Student: The target is a MaoC-like domain-containing protein from Alphaproteobacteria. Its site combines a few strand residues with neighbouring loops, and the binder is a helical minibinder of 64 residues.

Target sequence: MQQAIEQLFLEDFSTAQTFPGPSRNISKADVLSFAALTGDKHPLHYNDDYAKSTRFGRPIVHGLHLMALTALGATQLSRQLTASMIALLEQQASFKKPVFEDDTVRSQFEIERIEHRPGRVWGKLRIKVRLLNQRDEIVLAGQHVYAIRYRAGAKVQGNA

Starting binder: GLSELSDEDLAQLDEDEFISIVGFFLYQEENPGLSKKEALEQFFKDYSNIEEKLRKRMREILLK

The two are predicted to dock like this:
């Protein structure tokens, strides 16, 4: 049952609110696509003999691929931000555990801080992000900062 | 939308100005049927606390 999607603006968020993200299995094809897209063909991600000699023992998923999997645009929340999401301003991540081909990861989001900007039409939404694997281990922890529009004061006629 | 701005316009904007202009284009999509000038003036009425320096700058960029 699908109704018009309620749009959220900066005033609608509170600290400590949490939002789920999607769960995604990471296939070999996904790893190859990321390598092709970025040009990052370091053998750590492909070469079994090379990776066997490392502390990981087998090829690992690119760290930057994991950062991309924190994309807010892949979440259900993003459907409510069409009117208000202006830009991703900052991203930070720390990599906690290796992720391998065929692992499944899921994202989690928590509103850490709302930074208001008096005299502007937008403020900053700082979101703590995590990726967890299929064993509920944190593999990535980090932050996003987004520019999010304030709700307009008076309603404008013709507003959809 | 952003396609209405030349490469030269875009190069003049600091980050805060760029983000505010994108915010205006999102507002404009919610208010079809207004000219860009009409939408901008209504935008300033609906966001009545915007600093005058920013208002002036947005007019300069958007209403060339």
């Amino acid at each position: 049952m699908q109704q018009a999607i309620e749009q959220l603006f900066l005033e609608d968020f509170s600290t400590a609110q949490t939002f789920p993200g999607p769960s995604r299995n990471i296939s070999k094809a996904d790893v190859l696509s990321f390598a092709a897209l970025t040009g990052d063909k370091h053998p750590l991600h492909y070469n079994d003999d090379y990776a066997k000699s490392t502390r990981f023992g087998r090829p690992i998923v690119h760290g930057l691929h994991l950062m991309a999997l924190t994309a807010l645009g892949a979440t259900q929340l993003s459907r409510q931000l069409t009117a208000s999401m202006i830009a991703l301003l900052e991203q930070q991540a720390s990599f906690k555990k290796p992720v391998f081909e065929d692992d499944t990861v899921r994202s989690q989001f928590e509103i850490e801080r709302i930074e208001h900007r008096p005299g502007r039409v937008w403020g900053k939404l700082r979101i703590k992000v995590r990726l967890l694997n299929q064993r509920d281990e944190i593999v990535l922890a980090g932050q996003h900062v987004y520019a999010i529009r304030y709700r307009a004061g008076a309603k404008v006629q013709g507003n959809a | 939308g952003l396609s209405e701005l030349s490469d030269e316009d875009l190069a003049q904007l600091d980050e805060d100005e760029f983000i505010s202009i994108v915010g205006f284009f999102l507002y404009q999509e919610e208010n079809p049927g207004l000219s860009k000038k009409e939408a901008l003036e209504q935008f300033f009425k609906d966001y009545s606390n915007i600093e005058e320096k920013l208002r002036k700058r947005m007019r300069e960029i958007l209403l060339k």

How do the two meet?

Tutor: All structures and binding effects here are predictions from modelled interfaces, not measurements. On binder helix 2, I19 and V22 rest against target I86, D16 pairs with target R117 and R120, and E30 pairs with target R149. Helix 3 and the following loop meet the target around V121 and A152. Each candidate is compared with the parent sequence, meaning the best design so far.

Student: What does E30A/E51S do?

Tutor: Predicted affinity is far lower. The swaps remove two salt bridges, from E30 to target R149 and from loop residue E51 to target R120. Neither alanine nor serine can replace that charge, but this candidate has no reliable placement on the target, and the two effects cannot be separated.

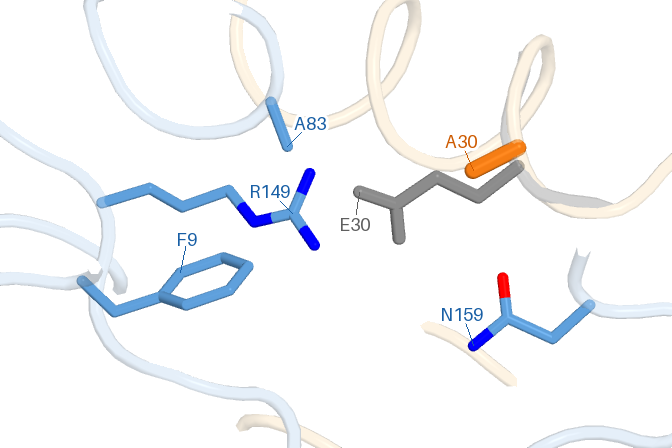
E30A overlaid on the parent pose near target A83 and R149, with the old side chain gray, the new one orange and target residues blue. In every panel, a dashed line is a polar contact in that particular model; the text counts only contacts that most of the models share.

Student: What about Y47H, in the loop after helix 3?

Tutor: It scores far below the parent sequence. Y47 lies against target V121 and the stretch from R149 to A152, hydrogen bonding to R149 and the Y150 backbone. With histidine, the binding pose is uncertain. The smaller ring probably cannot fill that space or reach the same partners.

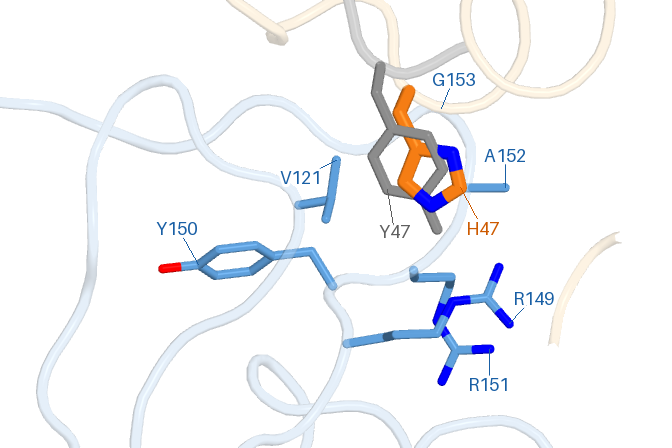
Y47H beside target V121 and R149 through G153.

Student: And E15L, on helix 2?

Tutor: This candidate's predicted affinity is much lower. E15 only grazes target L89, so a leucine might seem a good hydrophobic partner, yet no dependable pose emerges. That faint contact does not explain the loss.

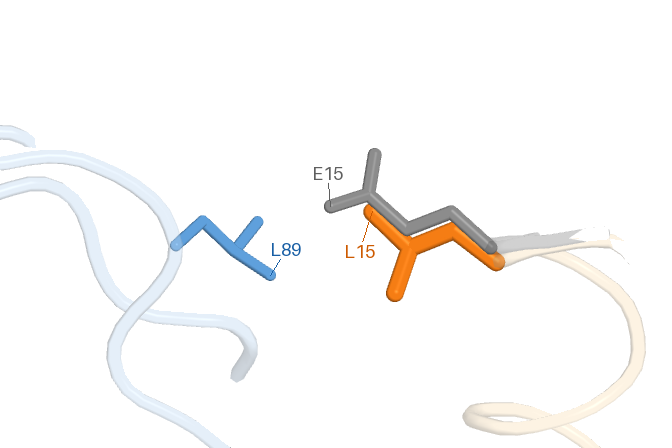
E15L beside target L89.

Student: Suppose it comes as E15L/N31V?

Tutor: That also scores far below the parent sequence. Binder loop residue N31 has no steady target contact, and the new complex is too uncertain to read. E15L alone produces a large drop, and N31V does not rescue it.

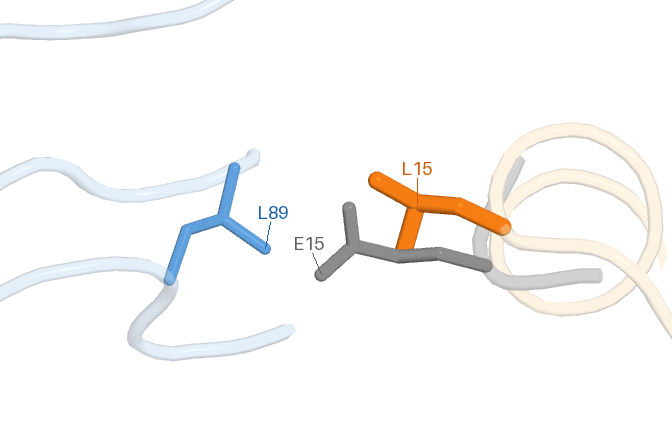
E15L overlaid on the parent pose near target L89.

Student: How does E15D/Q42N/Y47H/E51K fare?

Tutor: Its predicted affinity is far lower, with no trustworthy pose. It repeats the costly Y47H and puts a positive lysine where E51 pairs with target R120, which could cause repulsion. The shortened side chains at binder positions 15 and 42 have little contact to lose, though their share is unknown.

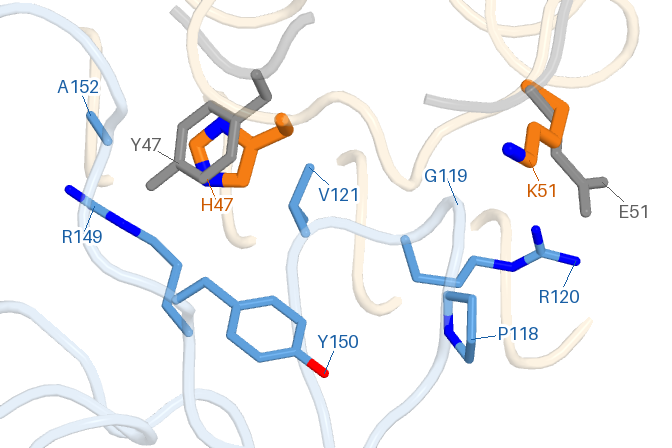
Y47H and E51K overlaid on the parent pose near target R120, V121 and R149.

Student: What happens with L26M/I50L?

Tutor: It scores above the starting design and becomes the parent sequence. On helix 2, L26 only brushes the target, whereas M26 settles against target A83, S84, M85, I86 and R149. In the loop, L50 keeps the contact with target V121 and adds R120. Methionine's flexible reach and leucine's different branching plausibly fit these surfaces more closely, but neither swap can take the credit alone.

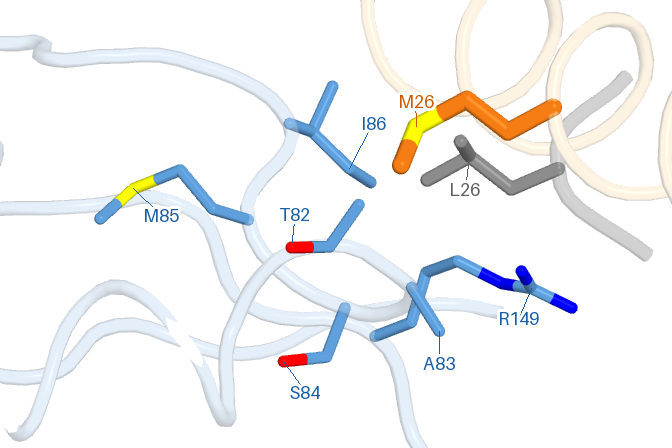
L26M beside target T82 through I86 and R149.

Student: And E51P?

Tutor: Predicted affinity is higher, so P51 is carried forward. In the starting design, E51 makes a salt bridge with target R120 and a backbone hydrogen bond with target G119. Proline instead rests against R120. Its ring may hold the binder loop in a suitable shape, which would be enough to outweigh the lost polar contacts.

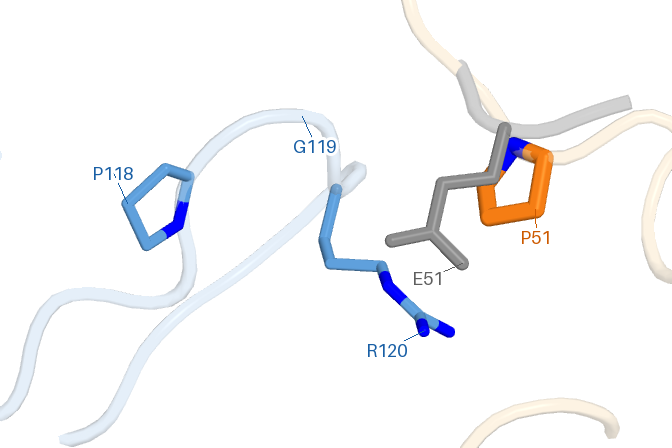
E51P beside target P118, G119 and R120.

Student: What comes of S20G/G23A/Y27F/L50I?

Tutor: The candidate scores far below the parent sequence and cannot be placed with confidence. On helix 2 of the parent, S20 touches target V121, G23 sits close to target I86 and R149, and Y27 meets target A152. Glycine may loosen the helix, alanine may crowd the interface, and phenylalanine drops a hydroxyl. L50I also undoes an earlier swap, so the cause stays open.

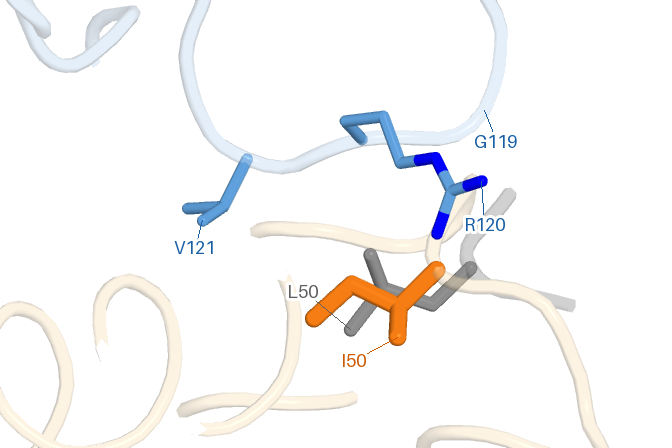
L50I beside target G119, R120 and V121.

Student: How about F43M/N49D?

Tutor: Predicted affinity is much lower. F43 on helix 3 presses against target V121, which methionine hardly reaches, while loop position 49 skims target G119 either way. Binder I19, Y27 and D46 also lose their packing with target A147, A152 and G153, respectively. The aromatic ring may help seat the wider interface.

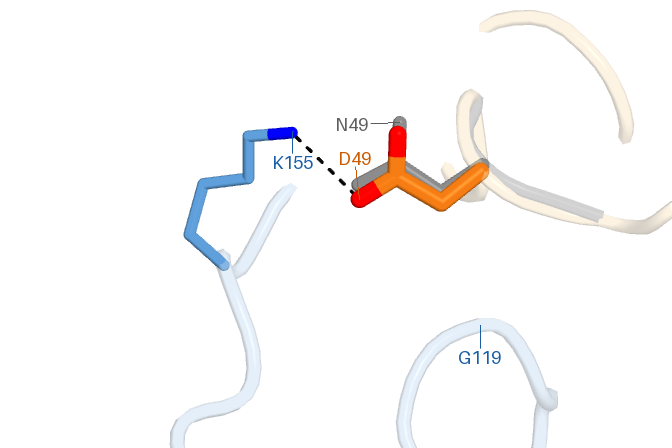
N49D beside target G119 and K155.

Student: What does Q12S/L62I change?

Tutor: It scores about level with the parent sequence and is not kept. These positions, on helices 1 and 4, make no lasting target contact before or after. Binder M26 loses its contact with target R149, at no evident cost.

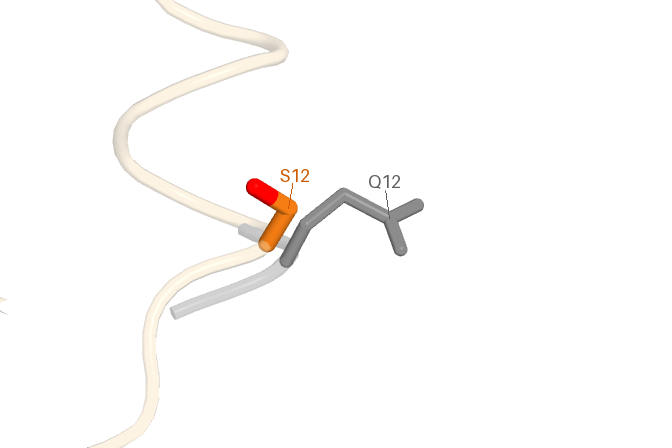
Q12S, with no target residue close enough to be drawn.

Student: And M26Q/L50I?

Tutor: That pair scores far below the parent sequence. Q26 hydrogen bonds to the backbone of target M85 but gives up methionine's broad packing, and I50 keeps target V121 while losing R120. New contacts from binder D16 to target R120 and binder P51 to target G119 do not compensate. This suggests that close nonpolar packing is worth more here than the added hydrogen bond.

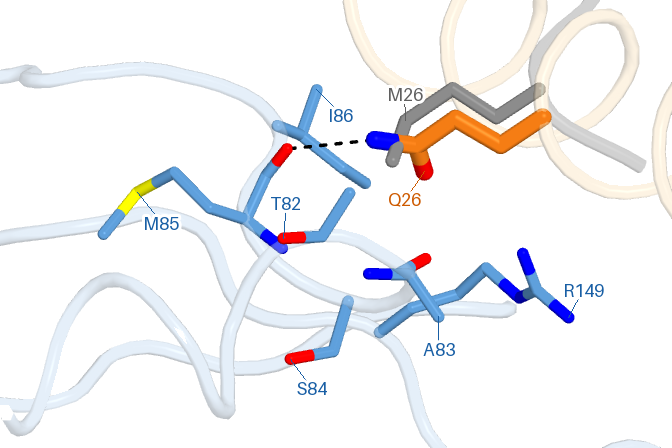
M26Q beside target T82 through I86 and R149.

Student: Where does D16N/G23A/D46Y/Y47M land?

Tutor: Predicted affinity is far lower, and the pose is unresolved. D16N removes the charge that pairs with target R117 and R120. Y47M removes the ring and hydroxyl beside target R149 and Y150. D46Y adds bulk where helix 3 meets target A152 and G153, and G23A adds a methyl near target I86. Any of these could contribute.

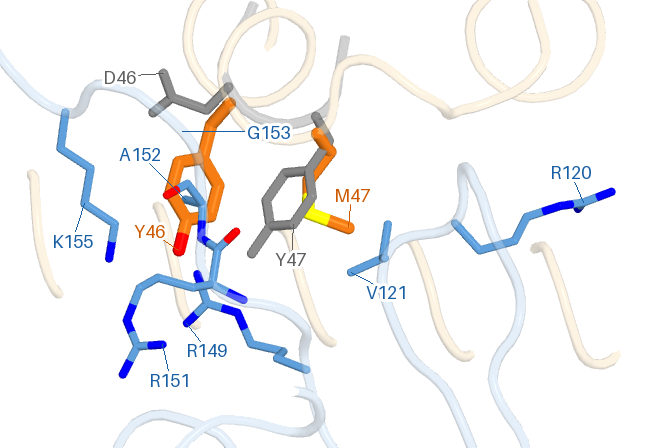
Y47M and D46Y overlaid on the parent pose near target V121, R149, A152 and G153.

Student: What about Q42E?

Tutor: Predicted affinity is essentially unchanged, and the parent sequence stays. Neither side chain at this helix 3 position holds a target contact, so the new charge apparently finds no partner.

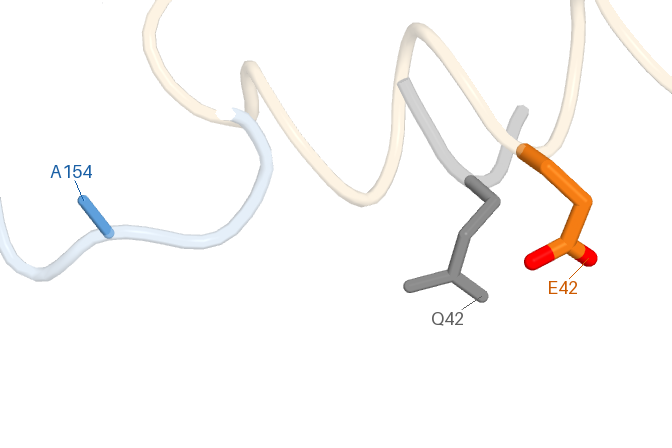
Q42E near target A154.

Student: And N49D by itself?

Tutor: It scores about the same as the parent sequence and is not adopted. D49 sits more firmly against target G119 than asparagine does, without a clear benefit. This points to F43M as the likelier cause of the drop with F43M/N49D.

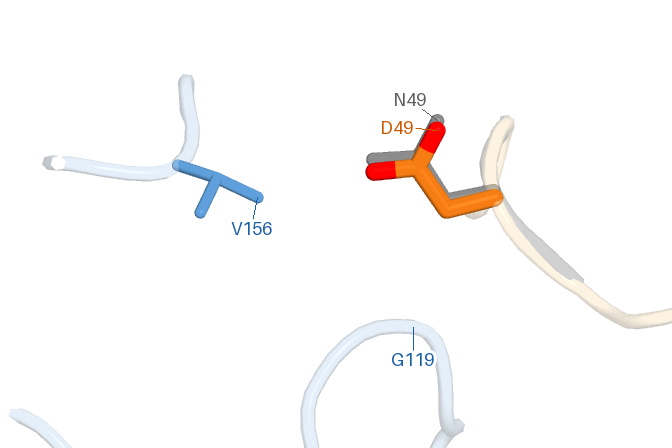
N49D beside target G119 and V156.

Student: What happens with I21T/Q28K/N31H/N49D?

Tutor: Predicted affinity is higher, and all four swaps enter the parent sequence. D49 lies against target G119 and now forms a salt bridge with target K155. Binder positions 21 and 28 on helix 2, and 31 in the next loop, have no steady target contact before or after. The charge pair may help, but N49D alone is neutral, so the other swaps seem to matter in a way the contacts do not show.

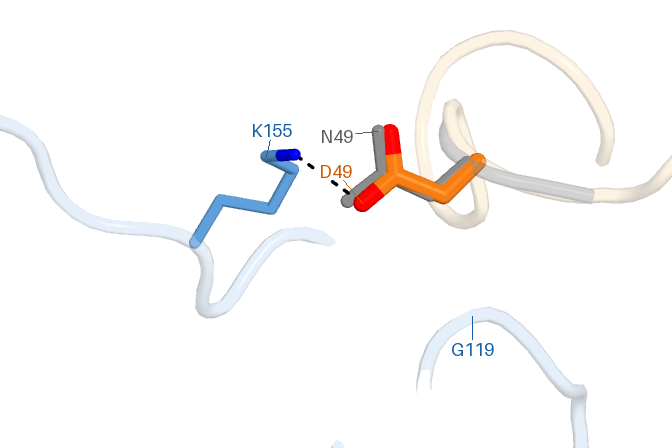
N49D with target G119 and K155.

Student: How does M26D/K28L/D46R/P51S do?

Tutor: It scores far below the parent sequence, with no credible pose. M26D puts a short, charged group where methionine spans target A83 to I86. D46R reverses a charge beside target A152 and G153, and P51S removes the ring that meets target R120. K28L changes a position without steady contact. Their separate costs are unknown.

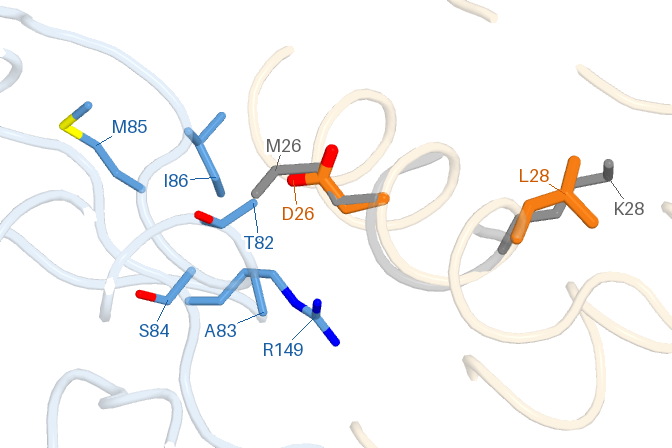
M26D and K28L overlaid on the parent pose, with target T82 through I86 and R149.

Student: Which design is best overall?

Tutor: The one carrying I21T/L26M/Q28K/N31H/N49D/I50L/E51P. Its predicted affinity is far higher than the starting design's, and its modelled interface is moderately confident.

Final binder: GLSELSDEDLAQLDEDEFISTVGFFMYKEEHPGLSKKEALEQFFKDYSDLPEKLRKRMREILLK

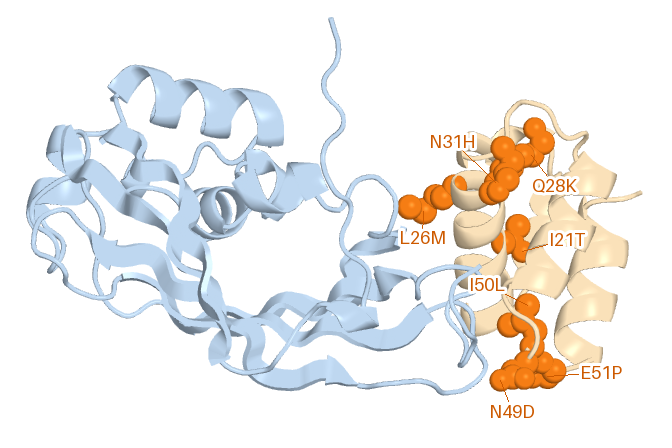
The final complex, with the target pale blue, the binder pale orange and side chains that differ from the start as orange spheres.

Student: So what does this target want from a binder?

Tutor: The predictions favor nonpolar packing on two patches. Binder I19, V22 and a long, flexible M26 cover the area around target I86. Aromatic F43 and Y47, with L50 and P51, cover target V121 and R120, and Y47 also hydrogen bonds to target R149 and Y150. Single swaps support tyrosine over histidine at 47 and proline over glutamate at 51, while the case for M26 and L50 rests on combined swaps.

Around these patches, the favored design sets acids against the target's basic residues: D16 with R117 and R120, E30 with R149, and D49 with K155. The predictions disfavor leucine at binder position 15, along with combinations that remove the aromatic rings at 43 or 47, neutralize D16 or E30, or make position 26 polar.